Interviewer: The target is an AsnC family transcriptional regulator from the Asgard group.

Target sequence: MILDDVDKKILQILIDDARTPVLEIANQTGKHLTTITRRIKTLEQEEVIQGYAAIVDYEALGFDLTVIIELTLARGKLFKVEHEIAALPGVLSVYDVTGKIDAILIAKFKNRREVSEFAKKLLAMPFVERTETHIVLNIIKEDIRLSKELD

Starting minibinder: QSSFIDASFDDNGRLIAFLDGEEVEAEEDYDGDTYTFRFRDDDGNLLYEVIFDKDRELIYMRQEKIRR

Here is the predicted structure of the unmutated complex.
């Protein structure tokens, strides 16, 4: 799919506030309401917009710890193992990376006991050879929104 | 089959490690800010490293799968 300047403007408005009414987007872009509705639908169908979710303060829900875990996997990088890890509760992201380790994941837990149990669970999985767990002391920035102009 | 090392502080504030529930001896170090605890095999390979802050809270853990 090729994105034009209108598509990029719609995306920027929705990145800033996904609850922005379509009429307001139409006003900001100078386009008719039906044009904006159609463009958003196309962006969703093409998975340029992959979904909508609340951005939540997970500490308010008792998830007091964020961890970054580096993984070393046996027999090269097995996407099946990484996908299985990605499906585990608490895991926010899994990255298949270059270098001496095979993957990096970010996860959130309520306490250090849950972190310890999760790390043991990972190490018990077939082909997981090493876990290296970093407890995040302070989150300086954690934002899924790209803070760069799209155009 | 795989085995794991855990470490924790006992009731006297000493750092102790377990291999499958059995206490094992390990290298301890304190640099004024952190407590570091290391367990190596007989060949000197690092199998387990854990770091606690001055309040004895876990901040870092490195574990190798141990095959028996």
């Amino acid at each position: 799919m090729i994105l034009d300047d209108v598509d990029k403007k719609i995306l920027q408005i929705l990145i800033d506030d996904a609850r922005t009414p379509v009429l307001e987007i139409a006003n900001q872009t100078g386009k008719h309401l039906t044009t904006i509705t159609r463009r958003i639908k196309t962006l969703e169908q093409e998975e340029v917009i992959q979904g909508y979710a609340a951005i939540v303060d997970y500490e308010a829900l008792g998830f007091d710890l964020t961890v970054i875990i580096e993984l070393t996997l046996a027999r090269g990088k097995l996407f099946k193992v990484e996908h299985e890890i990605a499906a585990l509760p608490g895991v926010l992201s899994v990255y298949d990376v270059t270098g001496k380790i095979d993957a990096i994941l970010i996860a959130k837990f309520k306490n250090r006991r849950e972190v310890s149990e999760f790390a043991k669970k990972l190490l018990a999985m077939p082909f997981v050879e090493r876990t290296e767990t970093h407890i995040v002391l302070n989150i300086i920035k954690e934002d899924i929104r790209l803070s760069k102009e799209l155009d | 089959q795989s085995s794991f090392i855990d470490a924790s502080f006992d009731d006297n504030g000493r750092l102790i490690a377990f291999l499958d529930g059995e206490e094992v001896e390990a290298e301890e170090d304190y640099d004024g800010d952190t407590y570091t605890f290391r367990f190596r095999d007989d060949d000197g390979n690092l199998l387990y490293e854990v770091i606690f802050d001055k309040d004895r809270e876990l901040i870092y853990m490195r574990q190798e799968k141990i095959r028996r």

All structures and outcomes here are computed predictions, not laboratory measurements.

True or false: F4Y/E57K/I59S/E64D changes predicted binding very little.

Designer: True, so the starting design remains the template, the best so far. The binder's Y4 rests against target K120 instead of L123 and A124, and K57 gives up the salt bridge to target R112. S59 preserves the backbone hydrogen bond to target I135, and D64 the salt bridge to target R130. Individual effects could be cancelling.

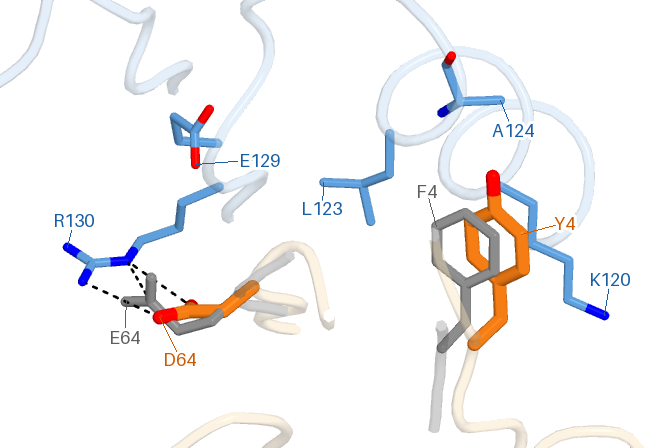
F4Y and E64D near target K120, L123, A124, E129 and R130, with old side chains gray, new ones orange and target residues blue. Dashes in these pictures mark polar contacts in a single prediction; only those that persist from model to model count as bonds in the text.

Interviewer: Does S3G favour binding or disfavour it?

Designer: Neither, the prediction suggests. This binder loop position makes no lasting target contact as serine or glycine. The template stays.

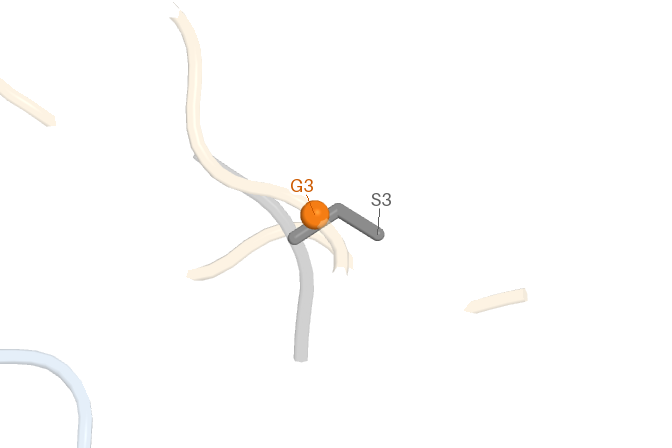
S3G, with no target residue close enough to draw.

Interviewer: Which way does L19E move binding?

Designer: No shift is predicted, so it is not adopted. Neither side chain engages the target from this loop, which probably explains why the added charge matters little.

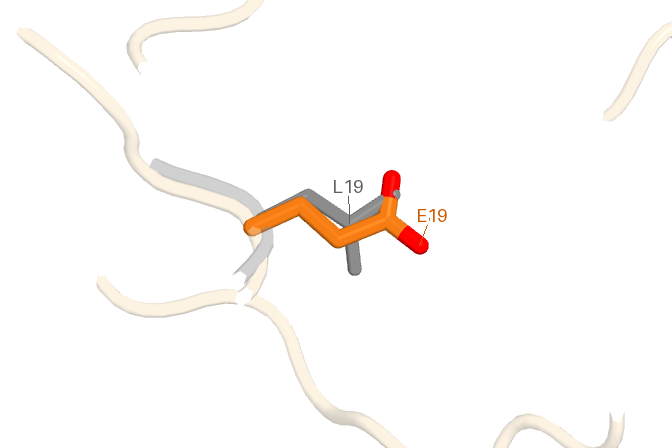
L19E, with no target residue nearby.

Interviewer: Does E57Q improve the fit to the target?

Designer: No, modelled binding is about the same, and E57 stays. Neutral glutamine still lies against target R112 but cannot form the salt bridge, so that charge pair seems dispensable.

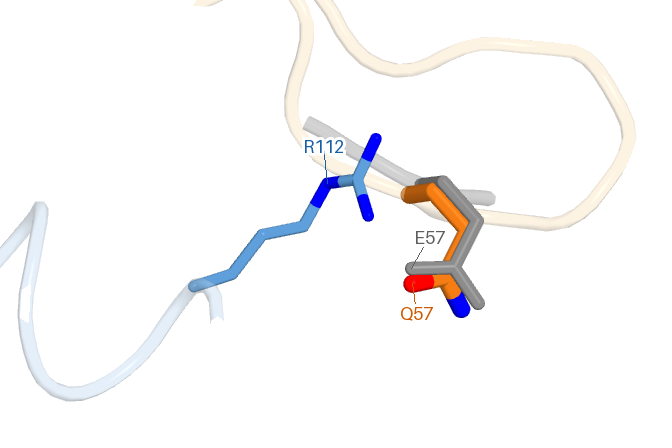
E57Q beside target R112.

Interviewer: Should I expect E64D to boost binding?

Designer: Yes, a boost is predicted, and this becomes the template. On the binder's sixth strand, the shorter aspartate keeps glutamate's packing and salt bridge with target R130. Elsewhere, binder F4 trades target A124 for K120, and binder M61 loses its packing on target T133. These contacts don't clearly explain the gain.

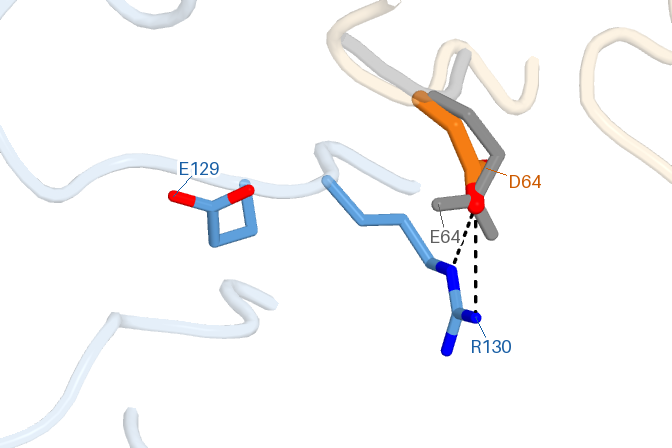
E64D with target E129 and R130.

Interviewer: True or false: F4Y/I5V/L58Y makes little difference.

Designer: False; predicted binding improves, and all three replacements enter the template. In the loop before the sixth strand, L58 offers only a backbone hydrogen bond to target R112. Y58 keeps it, packs against target R112 and I135, and adds hydrogen bonds with R112 and S116. Y4 touches target L123 but loses K120, while position 5 stays out of contact. Tyrosine's ring and hydroxyl at 58 plausibly help, but their effect is not isolated.

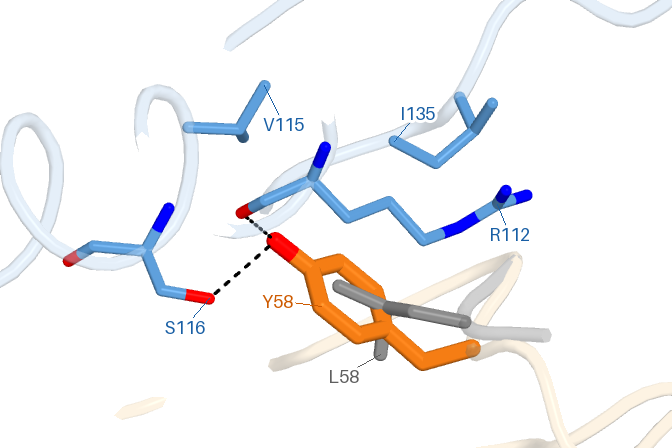
L58Y among target R112, V115, S116 and I135.

Interviewer: Does Q63L help or hurt?

Designer: It hurts predicted binding greatly, and Q63 stays. Leucine retains the strand's backbone hydrogen bond to target T131 and its packing on target L123, even adding A119. The contacts leave this drop unexplained.

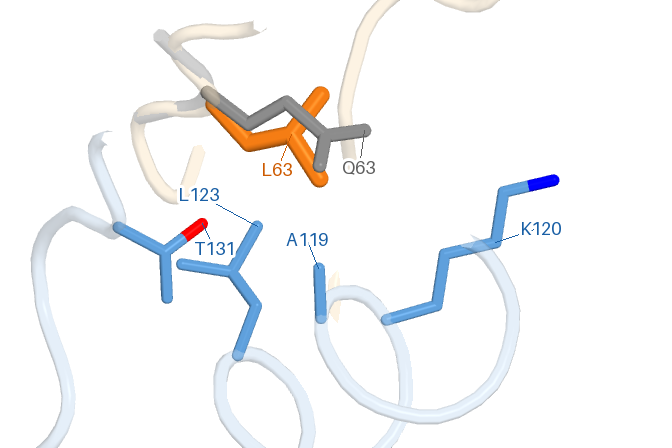
Q63L near target A119, K120, L123 and T131.

Interviewer: In which direction does Y48M take binding?

Designer: Upward in the prediction, giving a new template. Neither residue at this fifth-strand position steadily touches the target, but binder M61 regains its packing on target T133. The effect may be indirect, through the binder's own fold.

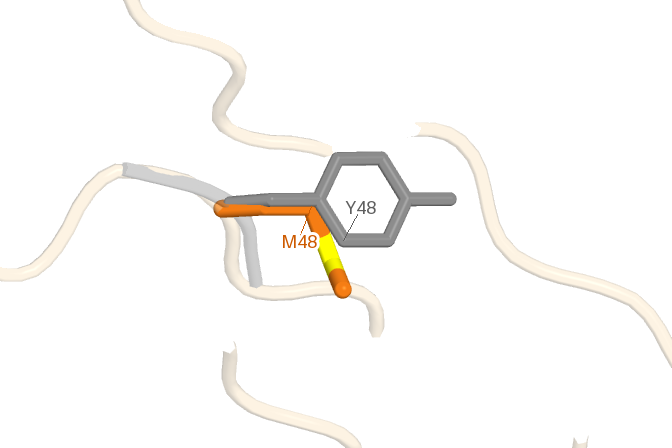
Y48M, with no target residue within drawing range.

Interviewer: Does S3T/E57N/R62D make the surfaces more complementary?

Designer: No, predicted binding worsens sharply, and the template stands. No reliable bound arrangement emerges. In the template, S3 is free, E57 touches target R112, and R62 lies across target R130 and E132. Aspartate might seem a better partner for positive R130, but it shortens the side chain and brings negative charge near E132. That could matter, though the other replacements may contribute.

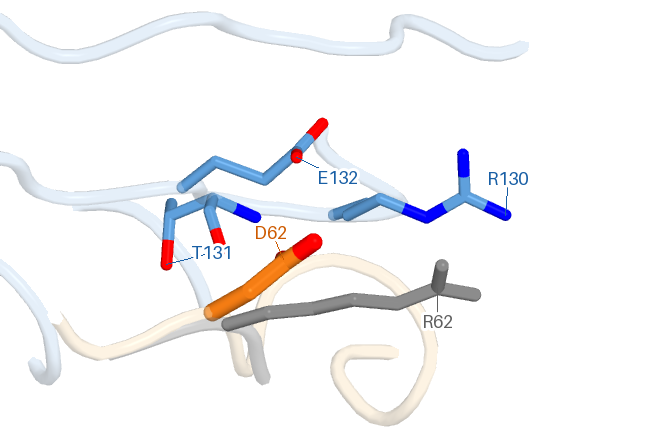
R62D laid onto the template's pose, beside target R130, T131 and E132.

Interviewer: Should I expect a gain from Y4I?

Designer: No, expect a decline, so Y4 stays. Isoleucine touches the same target helix residues, K120 and L123, while binder M61 loses its packing on target T133. A broad aromatic ring may cover this patch better than a smaller, branched side chain.

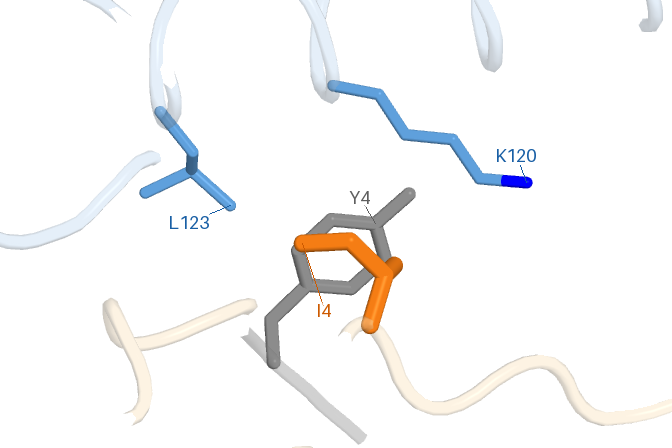
Y4I against target K120 and L123.

Interviewer: True or false: S3K/E57A/Y58D leaves binding much as it is.

Designer: False; predicted binding deteriorates severely, and the template is kept. The model cannot place this binder with confidence. The template's Y58 nestles against target R112, V115 and I135 and hydrogen-bonds to S116. A short, charged aspartate probably suits that partly greasy patch poorly, but alanine also trims the side chain touching R112, and K3 adds a charge, so the cause is uncertain.

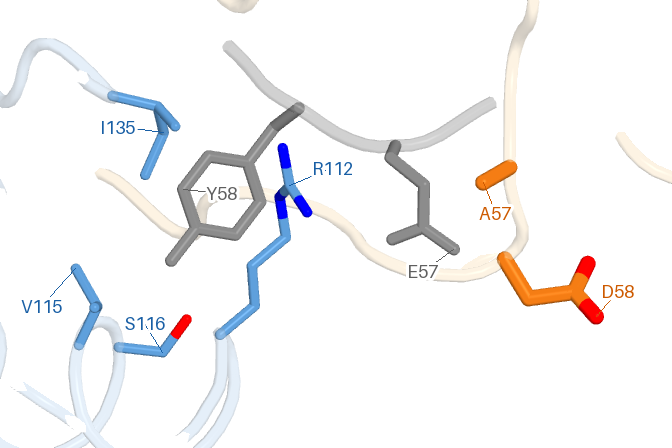
Y58D and E57A laid onto the template's pose, near target R112, V115, S116 and I135.

Interviewer: Is E57Q/Y60F/K65F favourable or unfavourable?

Designer: Strongly unfavourable in the prediction, with no dependable docking, so nothing carries forward. F60 lacks the hydroxyl that can hydrogen-bond to target E132. F65 lacks lysine's amine, which in the template reaches the backbone of target L123, M125 and V128, just where a helix ends. Either loss could matter; E57Q alone is tolerated in the starting design.

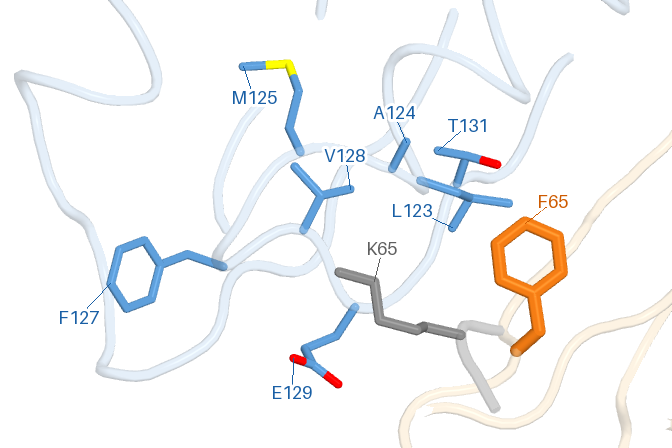
K65F laid onto the template's pose, near target L123, M125, V128 and E129.

Interviewer: Which way does binding go with L19E/D55N/Y58M/Q63L?

Designer: Up, by prediction, and this is the new template. Loop positions 19 and 55 remain out of contact. M58 keeps the backbone bond to target R112 and packing on target I135, shedding tyrosine's other interactions, which therefore seem optional. L63 keeps its backbone bond to target T131 and touches K120 rather than L123. Since Q63L alone fares so badly in an earlier template, its effect appears to depend on context. No single replacement can take the credit.

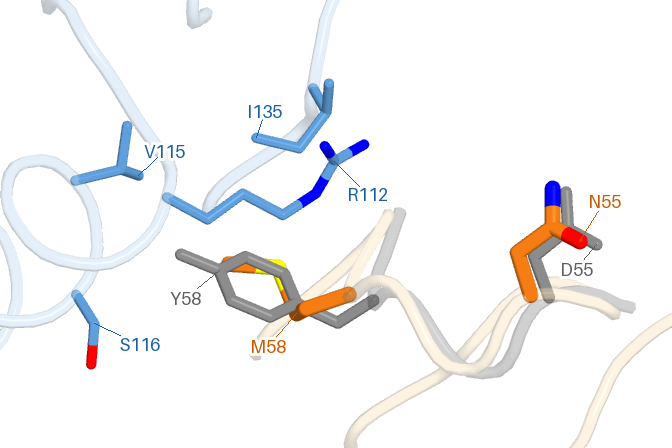
Y58M and D55N near target R112, V115, S116 and I135.

Interviewer: Does K65M improve the fit?

Designer: No, computed binding falls steeply, with no trustworthy placement, and K65 stays. Methionine is similarly long but cannot replace lysine's hydrogen bonds to the backbone of target L123, M125 and V128. This lone replacement suggests that the charged tip matters.

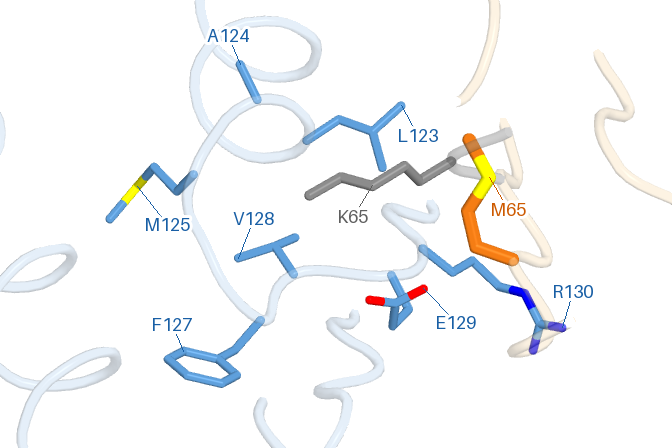
K65M laid onto the template's pose, near target L123, M125, V128 and E129.

Interviewer: Should I expect E57Q to strengthen binding in this template?

Designer: No, expect little change, so E57 remains. Again glutamine keeps touching target R112 while the salt bridge disappears at no apparent cost.

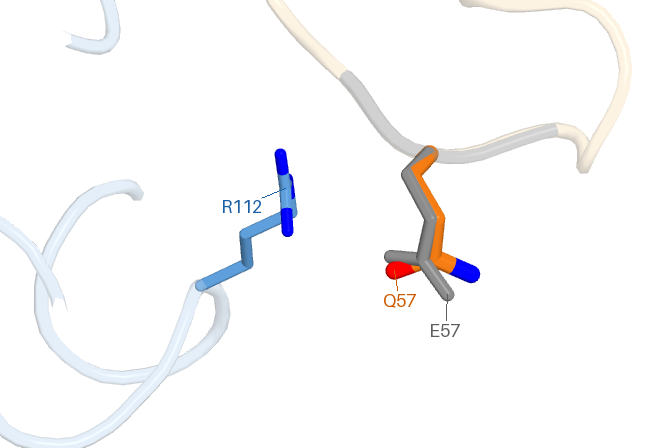
E57Q next to target R112.

Interviewer: True or false: K65Y has little effect.

Designer: False; predicted binding drops drastically, no convincing complex forms, and the template holds. Tyrosine can donate a hydrogen bond, but its bulky, neutral ring is probably a poor substitute for a flexible amine amid the backbone oxygens of target L123, M125 and V128.

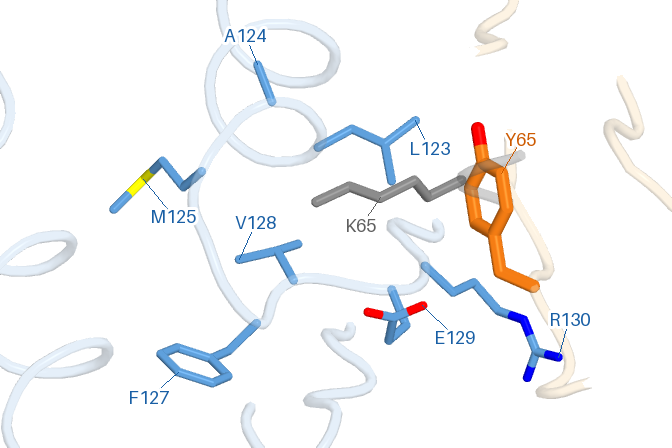
K65Y laid onto the template's pose, near target L123, M125, V128 and E129.

Interviewer: Which design is best overall?

Designer: The one carrying F4Y/I5V/L19E/Y48M/D55N/L58M/Q63L/E64D. It has a confidently modelled interface and is predicted to bind far better than the start.

Its sequence: QSSYVDASFDDNGRLIAFEDGEEVEAEEDYDGDTYTFRFRDDDGNLLMEVIFDKNREMIYMRLDKIRR

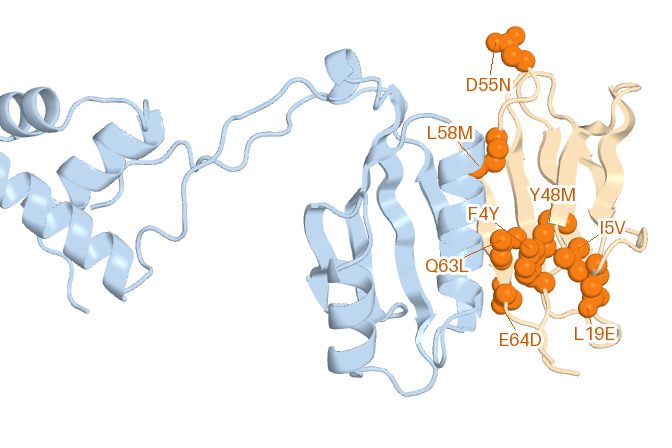
The final complex, with the target pale blue, the binder pale orange and side chains that differ from the start as orange spheres.

Interviewer: What does this target want from a binder?

Designer: The predictions favor extending its sheet, with the backbone of binder residues 59, 61, 63 and 65 bonding to target I135, T133, T131 and E129. The clearest side-chain preference is lysine at binder 65, capping the target helix near L123. Aspartate is favored over glutamate at 64, facing target R130, and tyrosine over isoleucine at 4, against target K120 and L123. Tyrosine or methionine at 58 can cover target I135.

The best design also retains binder Y60 and R62 beside target E132, and salt bridges from binder D6 and R67 to target K120 and E129, though none is tested alone. The charge at 57 appears optional.

Avoid swapping K65 for hydrophobic or aromatic residues. Be wary of aspartate at 58 or 62, each seen only alongside other replacements, and treat leucine at 63 as dependent on the rest of the design.